The binder covers a patch of loops and short helical stretches on 5-formyltetrahydrofolate cyclo-ligase from Candidatus Chloroploca, where nonpolar side chains lie among acidic residues and exposed backbone.

Target sequence: MQTDISVQKQQLRRVMRQRREALAGREMHTQALCAHLERLPSYQAALTLHTFLPMQSEPDLRPLLRQALAQGKRVAVPVVEPDGTLANSWIRSLDPAAFVTGRFGTLYPTMREPAEPGTWQITLVPLLAFDAEGYRLGYGKGYYDRLLAMSPGLHIGIAFACQQVAQVPRETHDVPVDLIVTEAGVLPLL

The starting design, a 65-residue minibinder, meets this patch with its first two helices: MKSIYEVYREFKKKFAKKIKKKVGEEKVPDYLVAVANELAKLSPAKSPEELLDDKTIDEFVKEVL

Modelled complex:
């Protein structure tokens, strides 16, 4: 039997996935979100970042990532191996020809350059829900919990404002992110 | 016995607290970015227990200021 917290998380995931999918004006919201992120001094100063390529109704950060690469930042993205284990790869471009669609509908680079956990300064974290204390609800596979454990730098949750809830169900081992960035602004949580 | 996950989480918490006192809350994210780079350079020779020692954390604070 699932725990009470686990059941609460699954129920919330269903609701919040639908809410994000129903958001109107997603492209305009994403542009505003990226502008807030690009103005952060910590983002401007970072030389290396880990990020996600958009899945489903997630914010599409690719315009921001193109600028990051053009500015000389190194960018890493996740690669989920066939056995479900987590790997990461540096990318050199966002040319569609350099990617294939993986098992979860996200893009994976065709040429792998292994990125070691702990070697990037910022981790941009996708999520389904967040609260004012910076706790996040992920997709339920534990992927970002493991990634963030090996990423001692700055953790930034990336979300639309509509994904905020009063309280994310949490366990004692759950860890909040350092900042949340939405189209409405930056929520500092430190 | 702490996992590496717990060690990095505790390090970050202690580091952020010390940095906040020196530079103020608004600047803490800048120094979290900076300390990630210093950890890559300085931490390979340190045990998990050494990383959490207050003197070690003070050294990282000093290196990023």
């Amino acid at each position: 039997m699932q725990t009470d917290i686990s059941v609460q998380k699954q129920q919330l995931r269903r609701v919040m996935r639908q809410r994000r999918e129903a958001l109107a004006g997603r492209e305009m919201h994403t542009q505003a979100l990226c502008a807030h992120l690009e103005r952060l001094p910590s983002y401007q100063a970072a030389l290396t970042l880990h990020t996600f390529l958009p899945m489903q109704s997630e914010p599409d950060l690719r315009p921001l990532l193109r600028q990051a690469l053009a500015q000389g930042k190194r960018v890493a993205v996740p690669v989920v191996e066939p056995d479900g284990t987590l790997a990461n790869s540096w990318i050199r471009s966002l040319d569609p020809a350099a990617f294939v669609t993986g098992r979860f509908g996200t893009l994976y680079p065709t040429m792998r350059e292994p990125a070691e956990p702990g070697t990037w300064q910022i981790t941009l974290v996708p999520l389904l829900a967040f609260d004012a204390e910076g706790y996040r609800l992920g997709y339920g596979k534990g992927y970002y919990d493991r990634l963030l454990a090996m990423s001692p730098g700055l953790h930034i949750g990336i979300a639309f404002a509509c994904q905020q809830v009063a309280q994310v169900p949490r366990e004692t081992h759950d860890v909040p992110v350092d900042l949340i960035v939405t189209e409405a602004g930056v929520l500092p949580l430190l | 016995m702490k996992s590496i996950y717990e060690v990095y989480r505790e390090f970050k918490k202690k580091f952020a607290k010390k940095i906040k006192k020196k530079v103020g809350e608004e600047k803490v994210p800048d120094y979290l970015v900076a300390v990630a780079n210093e950890l890559a350079k300085l931490s390979p020779a340190k045990s998990p227990e050494e990383l959490l020692d207050d003197k070690t954390i003070d050294e990282f604070v000093k290196e990023v200021l």

All structures and binding effects here are computed, and none has been measured.

The first variant swaps Y to K at position 5, in helix 1, and E to K at position 63, in helix 4. Predicted binding is stronger. K5 rests against target A149 as the tyrosine did, while position 63 has no lasting contact either way. Lysine may suit the acidic target D145 nearby, though the two swaps are not separated. Both enter the working design, the best so far and the basis for the next variant.

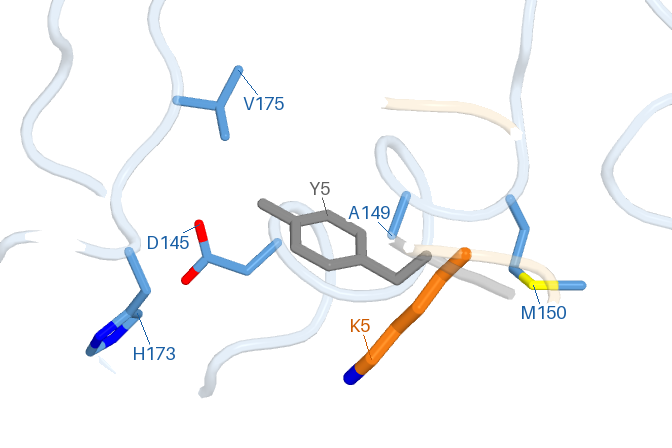
Y to K at position 5 near target D145, A149 and V175, with the old side chain gray, the new one orange and target residues blue. Only one of the repeated predictions is pictured each time, with dashes for its possible hydrogen bonds; the description keeps to bonds found in a majority of the models.

Swapping I to Q at position 4, in helix 1, leaves the ranking about the same. The side chain's contact moves from target M150 to A149, and binder K5 gains a salt bridge to target D145, without a net benefit. I4 stays.

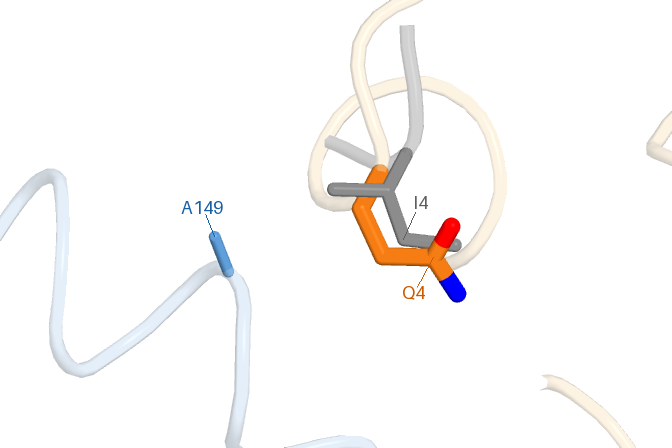
I to Q at position 4 beside target A149, with the old binder laid onto the new pose.

With E to D at position 25, in helix 2, predicted affinity is essentially unchanged. Glutamate only grazes target L190 and the shorter aspartate makes no steady contact, so there seems little to lose. The working design keeps E25.

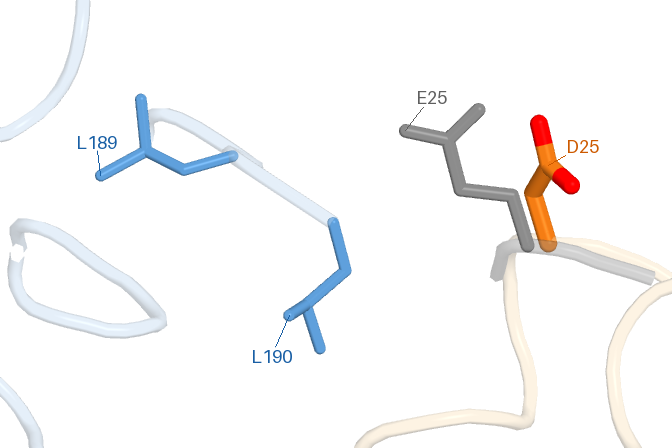
E to D at position 25, near target L189 and L190.

A to E at position 45, in helix 2, is favored by the calculation. Neither side chain stays in touch with the target. Elsewhere, binder A40 gains contact with target G118, and binder K12 packs against target D178 while losing its hydrogen bond to H155. These shifts do not clearly explain the gain. E45 is carried forward.

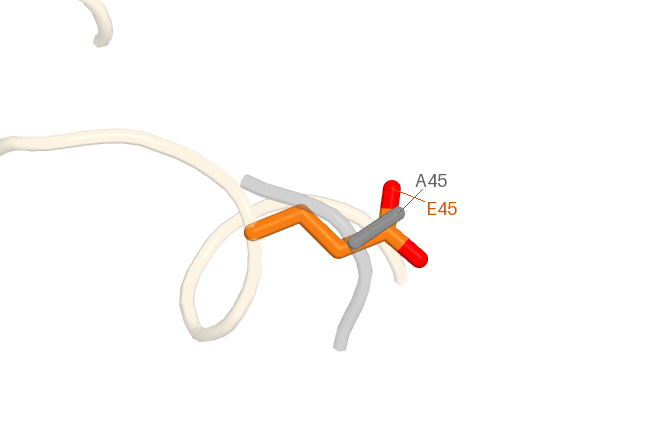
A to E at position 45, with no target residue close enough to draw.

The next variant pairs V to A at position 28 with N to Y at position 37, both in helix 2, and ranks far worse. Alanine loses the valine's contact with target L190. Where asparagine only brushed the target's G118 to Q121 loop, tyrosine presses on Q121 and hydrogen-bonds to target T48. Lost nonpolar packing or the bulky ring could be responsible, and neither swap is kept.

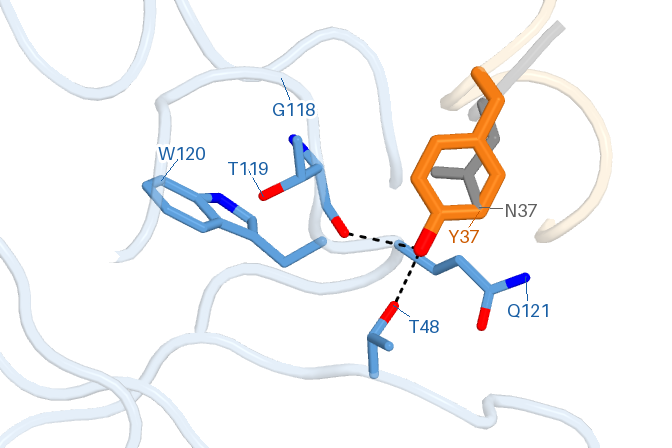
N to Y at position 37, with target T48 and G118 through Q121.

Combining R to V at position 9, in helix 1, with P to V at position 29, in helix 2, makes predicted binding much weaker. V9 still touches target V175 but lacks arginine's charge and reach. V29 keeps target L154 and L179 but loses L190, and proline's rigid backbone may also be missed. R9 and P29 remain.

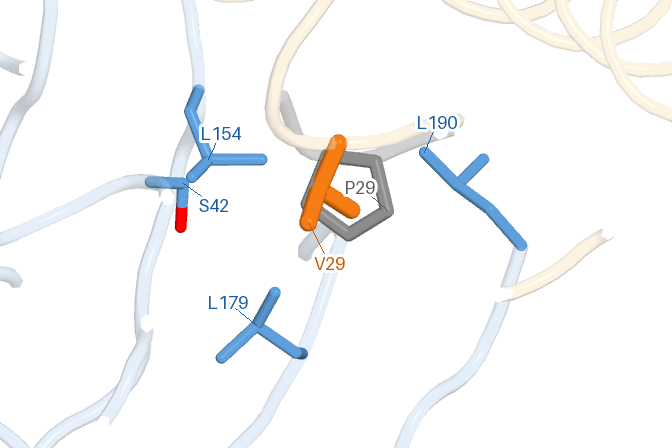
P to V at position 29, among target L154, L179 and L190.

For V to I at position 33, in helix 2, predicted affinity decreases. Valine nestles among target S42, A46, Q121, I122 and L154, with a backbone hydrogen bond to Q121. Isoleucine keeps all of this and also reaches target A45, which suggests that its extra carbon crowds a site already filled. Valine is retained.

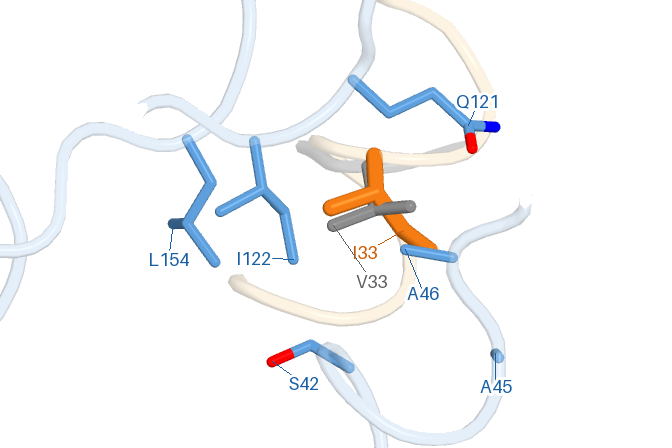
V to I at position 33, surrounded by target S42, A45, A46, Q121, I122 and L154.

A variant with D to T at position 30, in helix 2, ranks better. Both residues touch target S42 and hydrogen-bond to its backbone, although threonine gives up contact with target P41. A neutral side chain may be cheaper to shield from water here than a carboxylate. Binder E6 also gains a hydrogen bond to target H173, while binder V28 and P29 leave target L190. T30 joins the working design.

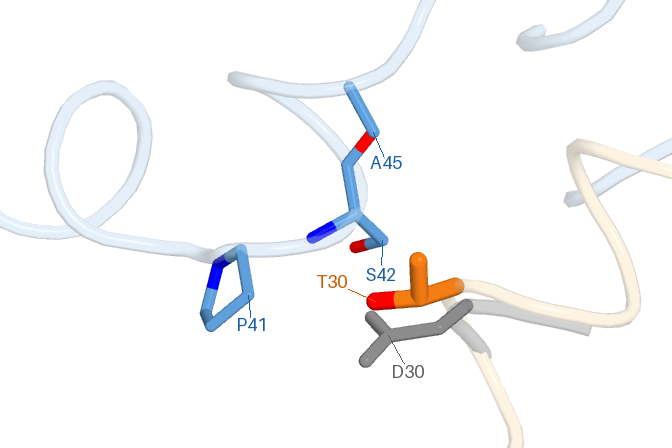
D to T at position 30, beside target P41, S42 and A45.

Together, I to T at position 4 and K to Y at position 5 are strongly disfavored by the calculation. The smaller T4 scarcely reaches target A149, which isoleucine lay against. Y5 keeps A149 but trades target V175 for M150, and the hydrogen bonds from binder E6 and T30 disappear. Losing the lysine may matter, but threonine could share the blame. Both swaps are dropped.

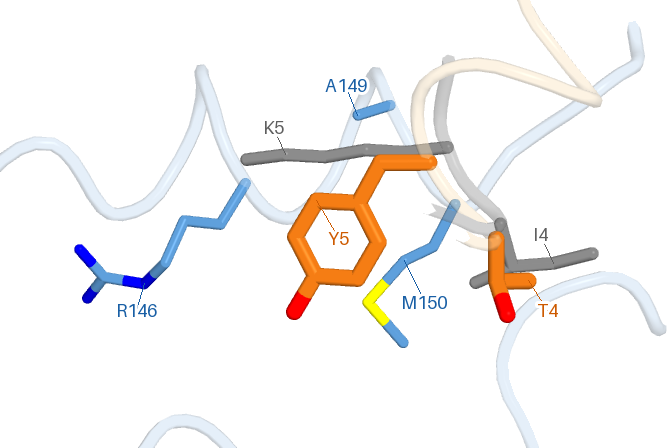
I to T at position 4 and K to Y at position 5 near target R146, A149 and M150, with the old binder laid onto the new pose.

When K to Y at position 5 comes with T to D at position 30, predicted affinity decreases sharply. Y5 holds target A149 but loses V175, D30 preserves the contacts with target S42, and binder E6 again loses its bond to target H173. Both swaps restore starting residues, so the result agrees with the earlier gains without apportioning them. K5 and T30 stay.

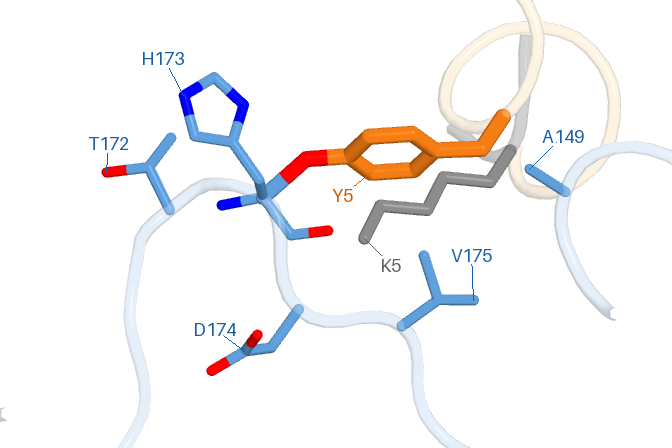
K to Y at position 5, with target A149, H173 and V175.

Swapping P to K at position 29 and A to P at position 36 gives a variant that ranks far worse. Previously, P29 lay against target L154 and A36 against target Q121. The variant cannot be placed reliably, so its contacts are unknown. Proline lacks a backbone hydrogen-bond donor and plausibly disrupts the middle of helix 2, though the lysine may contribute. Neither is adopted.

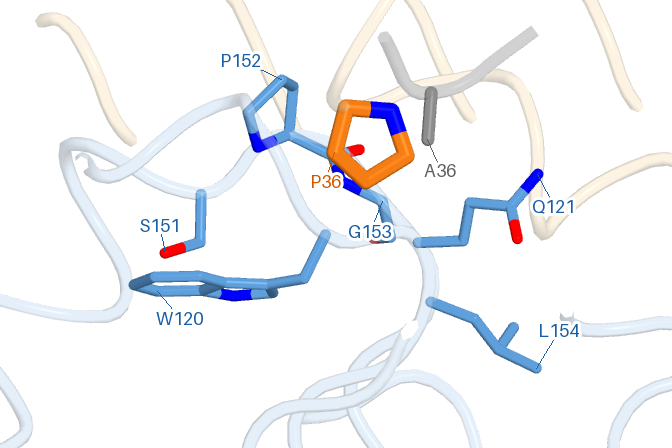
A to P at position 36 near target Q121, P152 and L154, with the variant laid onto the earlier design's pose.

I to F at position 4 is neither favored nor disfavored. The ring only skims target A149, where isoleucine made steady contact, so its added bulk apparently finds little to cover. The working design is unchanged.

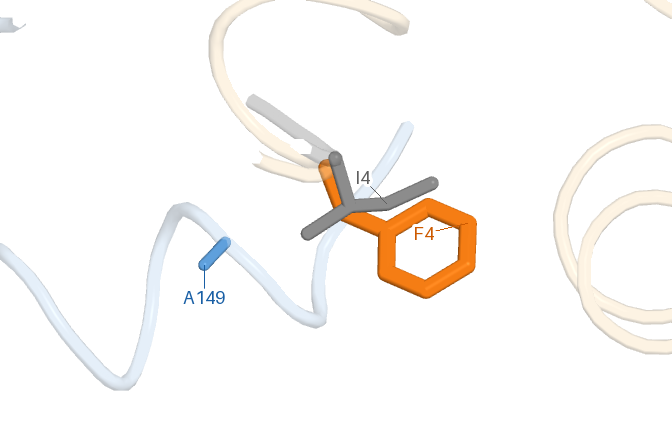
I to F at position 4, next to target A149.

With V to Q at position 28 and L to Q at position 32, both in helix 2, predicted binding is far weaker. Position 28 has no stable contact before or after. Q32 retains target L190 but loses L154, as does binder P29, and the hydrogen bonds from binder T30 and V33 are lost. A polar amide probably suits these target leucines poorly, though it is not tested alone. The pair is discarded.

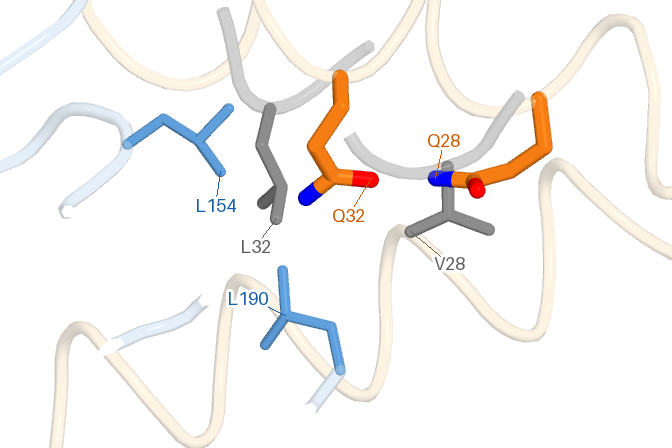
V to Q at position 28 and L to Q at position 32, with target L154 and L190.

I to Q at position 4 is then combined with L to I at position 32, and predicted affinity increases. Q4 maintains contact with target A149. I32 keeps target L154 and L190 and adds G153, while binder K5 gains target D145 and binder Y8 gains target A149 and M150. Since Q4 alone made little difference in an earlier design, a closer fit by isoleucine is the likelier cause. Both swaps are kept.

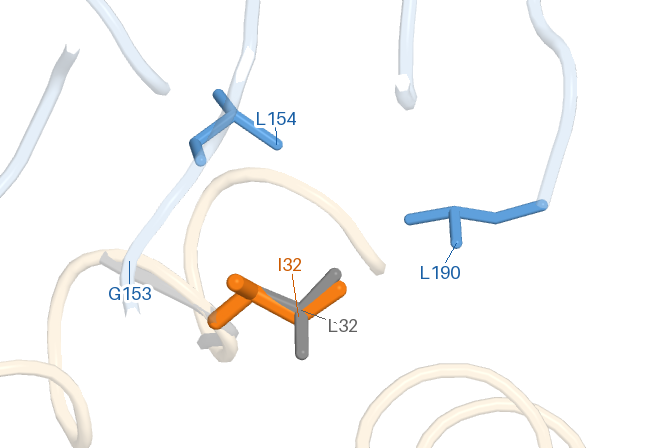
L to I at position 32, against target G153, L154 and L190.

A to K at position 40, in helix 2, ranks worse. Alanine touches target G118 and P152, whereas lysine keeps only G118. The space between these loops seems to suit a small side chain, and A40 stays.

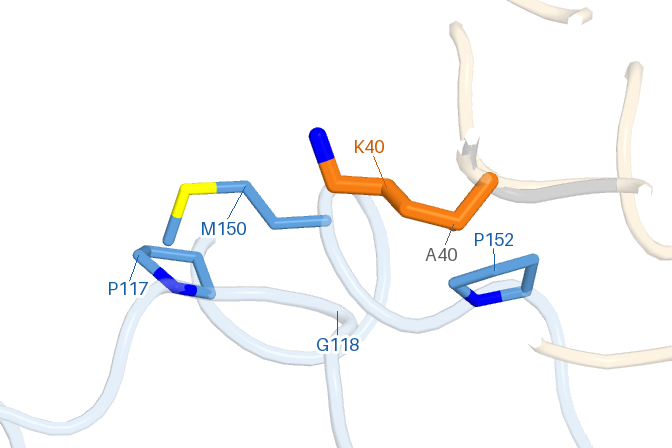
A to K at position 40, near target G118 and P152.

The best design overall carries Q4, K5, T30, I32, E45 and K63. It ranks far better than the start, and its interface is predicted with confidence.

Final sequence: MKSQKEVYREFKKKFAKKIKKKVGEEKVPTYIVAVANELAKLSPEKSPEELLDDKTIDEFVKKVL

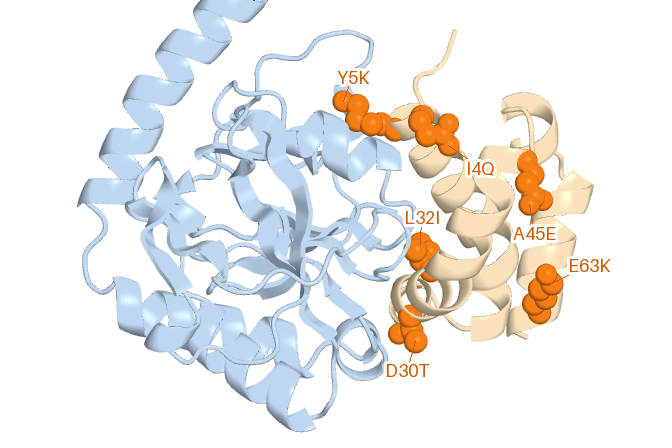
The final complex, with the target pale blue, the binder pale orange and side chains that differ from the start as orange spheres.

On binder helix 1, the predictions favor positive side chains facing the target's acids: K5 pairs with D145, and R9 and K12 with D178. Binder Y8 covers target A149 through P152, although neither it nor K12 is varied. Position 4 tolerates isoleucine, glutamine or phenylalanine.

On helix 2, they favor compact nonpolar residues, with P29, I32 and V33 around target L154, neutral T30 bonding to the backbone of target S42, and alanines at 36 and 40. E45 is favored without a direct contact. The calculations argue against isoleucine at 33 and lysine at 40 and, on the evidence of paired swaps only, against tyrosine at 5, glutamine at 32, proline at 36 and replacing P29.